# Side-chain substitutions in an antibody against a Caballeronia sugar transporter ATPase

The target was the ATPase component of an ABC-type sugar transport system from Caballeronia, and the sequence used may represent a single domain of it.

Target sequence: MIYVSSHRQPRDVLNCLEDKLPSVSTSKLGSASELLVGPNAWLVTLTPSQYGSTVKVQKSSEDYGGLPEPEMRFDIARCTT

The binder was an antibody Fv of 223 residues, numbered here sequentially along each chain and not by an antibody convention.

Starting design: VH: QVQLQESGPGLVKPSETLSLTCTVSGFTSSVEEIHWVRQAPGKGLEWLGVIQLAGSTSYNTPFTSRLTISVDTSKNQFSLKLSSVTAADTAVYYCARELNSILDHWGQGTLVTVSS VL: EIVLTQSPDFQSVTPKEKVTITCRASQSVGSRLHWYQQKPDQSPKLLIKHASTLESGIPSRFSGSGSGTDFTLTINSLEAEDAATYYCQQYYVVRRTFGQGTKLEIK

The site spanned two parts of the target. One ran from the helical residues Glu18, Asp19 and Lys20 into a loop bearing Leu21, Pro22 and Ser23. The other comprised the helical residues Pro70, Glu71, Phe74, Asp75, Ala77 and Arg78, with Thr81 just beyond them; Arg8 and Asp12 completed the surface. All structures and binding effects described here were computed, and none was measured.

Each design was compared with its parent, the best design up to that point.

## Heavy-chain Glu33 to Gln

Heavy-chain Glu33, in CDR-H1, formed a salt bridge with target Arg78 and lay against both that residue and Phe74. With Gln in its place, the design was predicted to bind far worse. No reliable pose emerged. Gln has nearly the shape of Glu but no charge, so the loss of the ion pair was the likely cause.

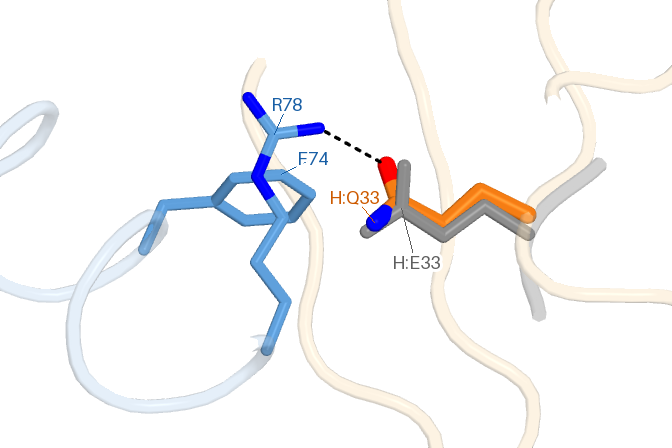
Heavy-chain Glu33 (gray) to Gln (orange), with target Phe74 and Arg78 in blue. These views use one predicted model apiece and draw its polar contacts as dashes; the text follows the consensus of the predictions, so the two can differ.

## Light-chain Arg32 to Ile

In CDR-L1, light-chain Arg32 hydrogen-bonded to the target backbone at Glu18, Asp19, Lys20 and Leu21. The Ile design scored far below the parent, and its placement on the target was uncertain. Backbone carbonyls are often exposed where a helix ends, and a hydrocarbon side chain presumably left these without a hydrogen-bond donor.

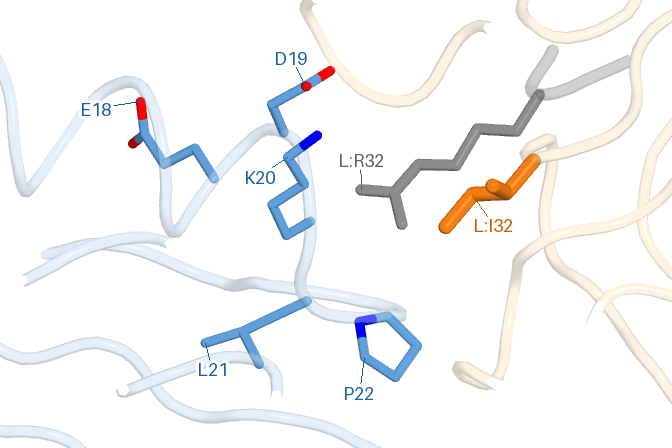
Light-chain Arg32 to Ile, beside target residues Glu18 through Pro22.

## Light-chain Arg32 to Glu

The same backbone-binding Arg was next replaced by Glu. Predicted binding was weaker, though the drop was smaller than with Ile. The complex could not be modelled with confidence. A carboxylate cannot donate hydrogen bonds as Arg does, which probably accounted for the loss, but the contacts did not explain why charge reversal cost less than a neutral residue.

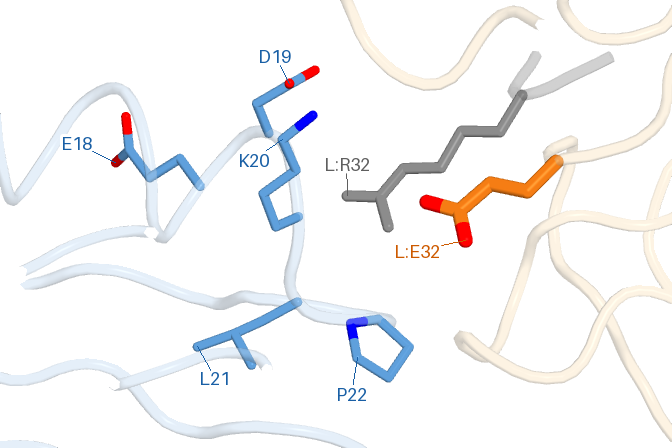
Light-chain Arg32 to Glu, with target Glu18, Asp19, Lys20, Leu21 and Pro22.

## Light-chain Arg32 to Asn

Asn put a short, neutral amide where light-chain Arg32 had reached the target backbone from Glu18 to Leu21. This substitution was computed to be highly unfavorable, and it yielded no dependable pose. Since Asn can donate hydrogen bonds, polarity alone seemed insufficient. The position probably needed the reach and broad guanidinium group of Arg, which was retained.

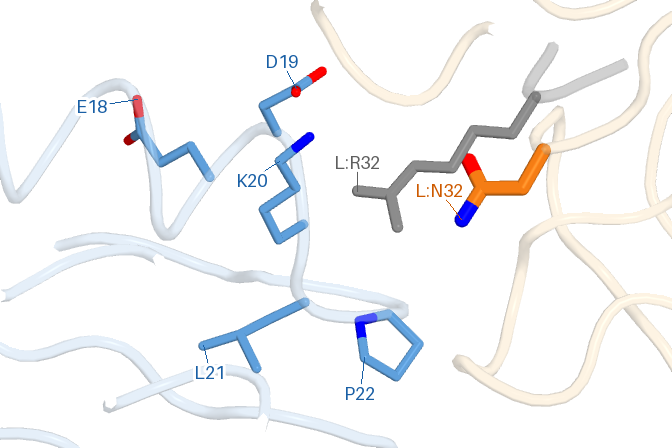
Light-chain Arg32 to Asn, alongside the target segment from Glu18 to Pro22.

## Heavy-chain Glu98 to Asp

Heavy-chain Glu98, in CDR-H3, made salt bridges with target Lys20 and Arg78. Shortening it to Asp left predicted binding about the same, and the parent was kept.

Asp only grazed Arg78. Hydrogen bonds from heavy-chain Gln52 to the Arg78 backbone and from heavy-chain Ser101 to target Asp19 also disappeared. These losses did not account for the level outcome, although the retained negative charge may still have attracted the basic residues from a distance.

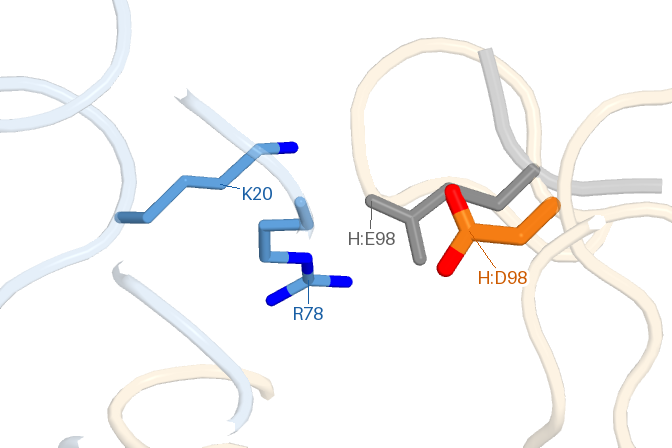
Heavy-chain Glu98 to Asp, with target Lys20 and Arg78.

## Light-chain Val93 to Ser

Light-chain Val93, in CDR-L3, rested against target Leu67. The Ser design scored about level with the parent and was not carried forward. Ser made marginal contact with target Glu71, and heavy-chain Gln52 lost its hydrogen bond to the Arg78 backbone. Neither that bond nor the Leu67 contact appeared to contribute much.

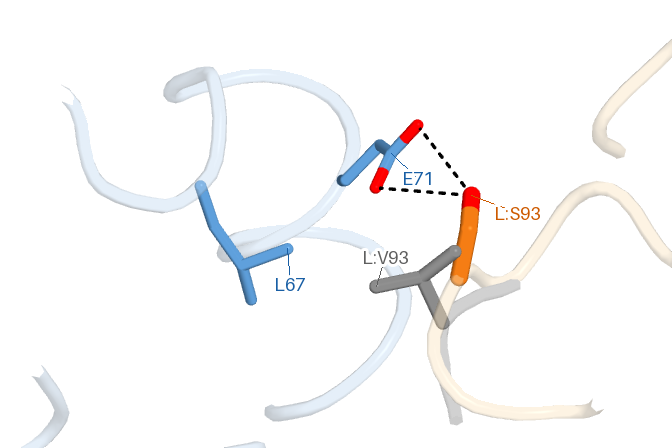
Light-chain Val93 to Ser, near target Leu67 and Glu71.

## Heavy-chain Gln52 to Tyr

In CDR-H2, heavy-chain Gln52 lay against target Ala77 and Arg78 and hydrogen-bonded to Thr81 and the Arg78 backbone. The modelled interaction got weaker when it became Tyr, so Gln stayed. The pose was too uncertain to assign new contacts, but a large, rigid ring may have fitted poorly so close to the helix.

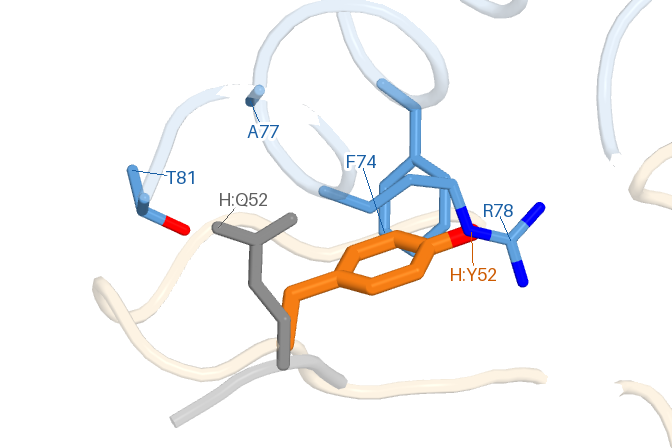
Heavy-chain Gln52 to Tyr, laid onto the parent's pose, with target Phe74, Ala77, Arg78 and Thr81.

## Heavy-chain Glu33 to Lys

Lys reversed the charge of heavy-chain Glu33, the neighbor of target Phe74 and salt-bridge partner of Arg78. The design scored far below the parent and had no trustworthy pose. As with Gln, the missing carboxylate was the probable cause, perhaps compounded here by repulsion from Arg78.

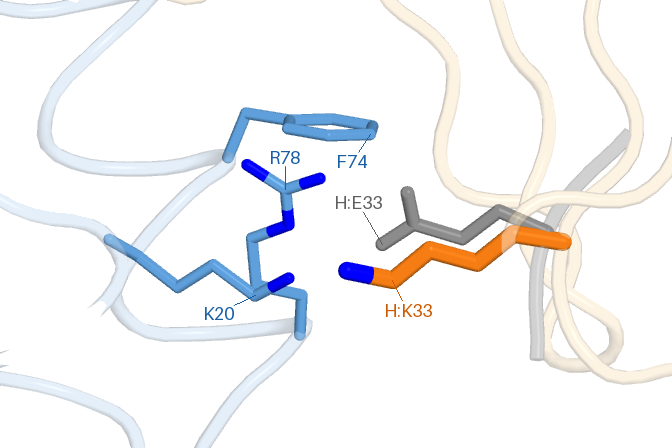
Heavy-chain Glu33 to Lys, superimposed on the parent's pose, with target Lys20, Phe74 and Arg78.

## Heavy-chain Ser58 to Phe

Heavy-chain Ser58, in CDR-H2, touched target Phe74. With Phe at this position, predicted binding was far stronger, and the design became the new parent.

The ring packed against target Pro70, Glu71 and Phe74, and light-chain Val94 gained a backbone hydrogen bond to Glu71. Heavy-chain Gln52 lost contact with target Ala77, as did light-chain Val93 with Leu67. The gain probably arose because Phe covered a largely nonpolar patch of helix that Ser was too small to bury.

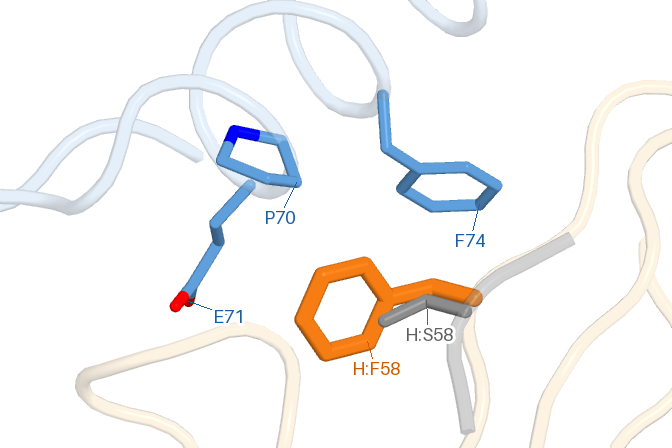
Heavy-chain Ser58 to Phe, with target Pro70, Glu71 and Phe74.

## Heavy-chain Ser101 to Ala

Heavy-chain Ser101, in CDR-H3, hydrogen-bonded to target Asp19 and Lys20. Removing its hydroxyl by substitution with Ala was computed to be unfavorable, and Ser was kept. Ala merely brushed Lys20, which suggested that the value of this small residue lay in its hydrogen bonds.

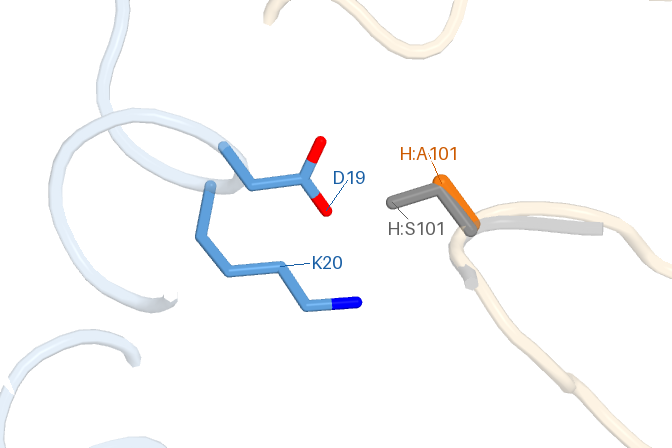
Heavy-chain Ser101 to Ala, beside target Asp19 and Lys20.

## Light-chain Arg95 to Leu

Light-chain Arg95, in CDR-L3, made only glancing contact with target Glu71. The Leu design was predicted to bind worse and was set aside.

Leu95 formed a backbone hydrogen bond to Glu71, and light-chain Val93 regained its contact with target Leu67, so the contacts did not explain the decline. Arg may have supplied a longer-range attraction to Glu71 or supported the shape of its own loop.

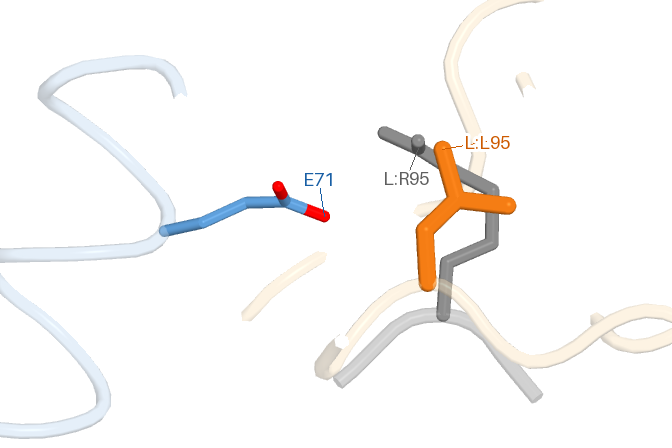
Light-chain Arg95 to Leu, with target Glu71.

## Heavy-chain Thr57 to Phe

Heavy-chain Thr57, in CDR-H2, scarcely reached target Phe74. Replacing it with Phe left the modelled interaction essentially unchanged, and the parent stood. The ring also stayed at the fringe of Phe74, while light-chain Val93 again met target Leu67. Unlike its neighbor at position 58, this side chain apparently had little target surface to cover.

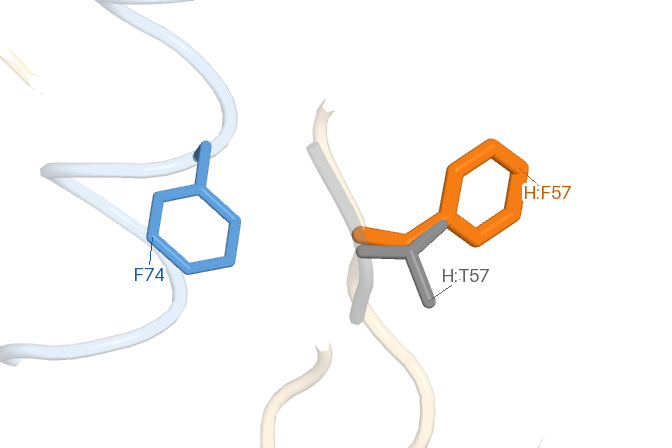
Heavy-chain Thr57 to Phe, with target Phe74.

## Heavy-chain Glu33 to Phe

In the current parent, the contact made by heavy-chain Glu33 was its salt bridge with target Arg78. Substitution with Phe made predicted binding far weaker.

The ring lay against target Phe74 and Arg78, light-chain Val93 contacted Leu67, and light-chain Arg96 no longer sat near the like charge of Arg78. However, the salt bridge was gone, as was the hydrogen bond from heavy-chain Ser101 to target Asp19. Taken with Gln and Lys, this result implied that added packing could not replace the negative charge, and Glu remained.

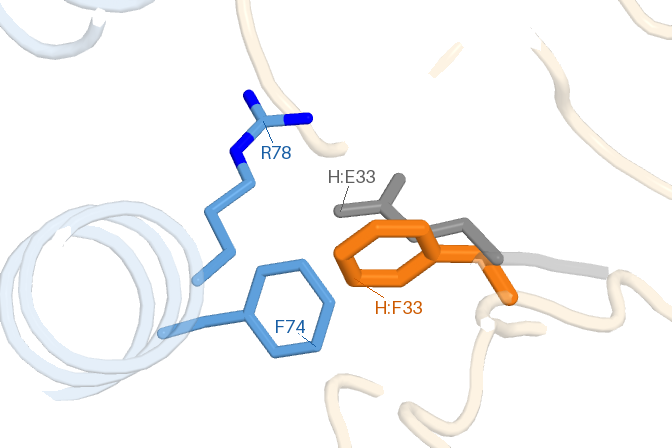
Heavy-chain Glu33 to Phe, beside target Phe74 and Arg78.

## Heavy-chain Val31 to Tyr

Heavy-chain Val31, in CDR-H1, had no consistent contact with the target. The Tyr design scored above the parent and replaced it.

Tyr packed against target Arg8, and heavy-chain Glu33 added close packing to its salt bridge with Arg78. Heavy-chain Phe58 lost contact with target Pro70, and light-chain Arg96 was no longer close to Arg78. Aromatic rings pair well with arginine side chains, so extending the interface to Arg8 plausibly helped, as might the adjustments around Arg78.

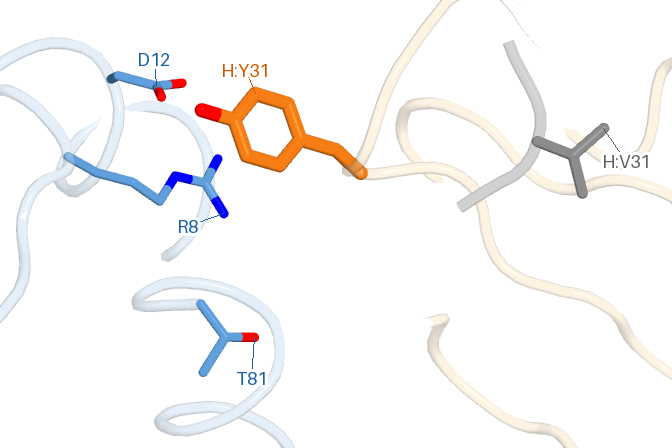
Heavy-chain Val31 to Tyr, with the old binder laid onto the new pose beside target Arg8, Asp12 and Thr81.

## Heavy-chain Gln52 to Thr

By this stage, heavy-chain Gln52 rested on target Arg78 and hydrogen-bonded to Thr81. With Thr in its place, the modelled interaction got stronger, and the substitution was kept.

Thr52 gave up the hydrogen bond and fitted against both Phe74 and Arg78 of the target. A compact, branched side chain seemed to suit this space better than the longer Gln or the bulky Tyr, although Tyr had been tested in an earlier parent.

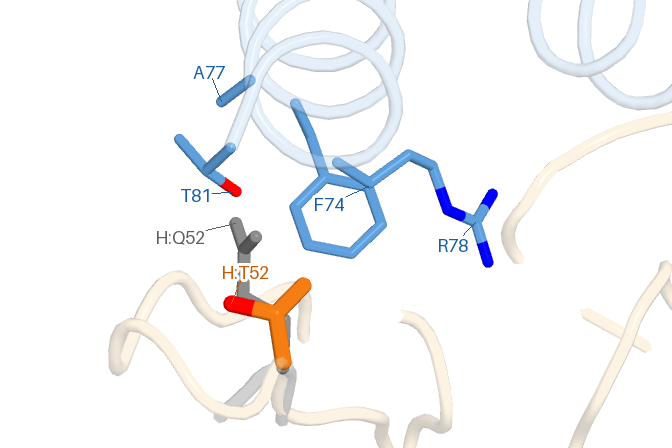
Heavy-chain Gln52 to Thr, with target Phe74, Ala77, Arg78 and Thr81.

## Heavy-chain Tyr31, Thr52 and Phe58 together

The best design combined the heavy-chain substitutions Ser58 to Phe, Val31 to Tyr and Gln52 to Thr with an unchanged light chain. It was predicted to bind far better than the starting design, and its interface was modelled with confidence.

Final design: VH: QVQLQESGPGLVKPSETLSLTCTVSGFTSSYEEIHWVRQAPGKGLEWLGVITLAGSTFYNTPFTSRLTISVDTSKNQFSLKLSSVTAADTAVYYCARELNSILDHWGQGTLVTVSS VL: EIVLTQSPDFQSVTPKEKVTITCRASQSVGSRLHWYQQKPDQSPKLLIKHASTLESGIPSRFSGSGSGTDFTLTINSLEAEDAATYYCQQYYVVRRTFGQGTKLEIK

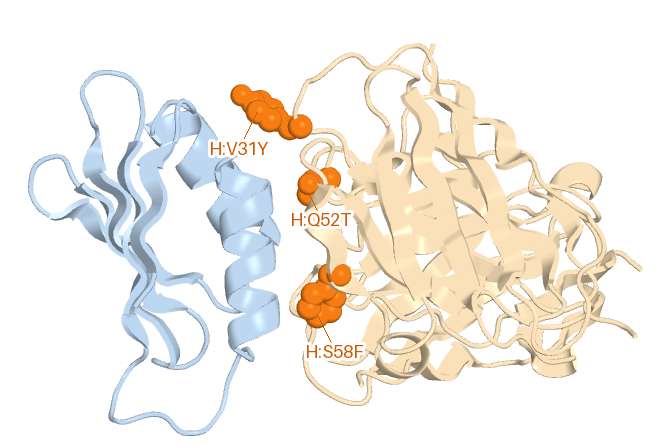
The whole final complex, with the target in pale blue, the binder in pale orange and the side chains that differ from the start as orange spheres.

## What the target asked of a binder

The predictions favored specific polar partners: a carboxylate at heavy-chain position 33 for target Arg78, Arg at light-chain position 32 for the backbone between Glu18 and Leu21, and a hydroxyl at heavy-chain position 101 for Asp19 and Lys20. They also preferred Arg to Leu at light-chain position 95, for reasons that remained unclear.

Around these anchors, they favored side chains sized to the available surface. On the heavy chain, this meant Phe58 over target Glu71 and Phe74, Tyr31 against Arg8, and a compact Thr52 against Phe74 and Arg78. Heavy-chain Asp98, heavy-chain Phe57 and light-chain Ser93 were each tolerated without computed benefit.

The predictions argued most strongly against removing the charge of heavy-chain Glu33 or replacing light-chain Arg32. They also discouraged adding aromatic bulk indiscriminately: rings were favorable where they reached additional target surface, and unfavorable in place of the salt bridge at heavy-chain position 33 or close against the helix at position 52.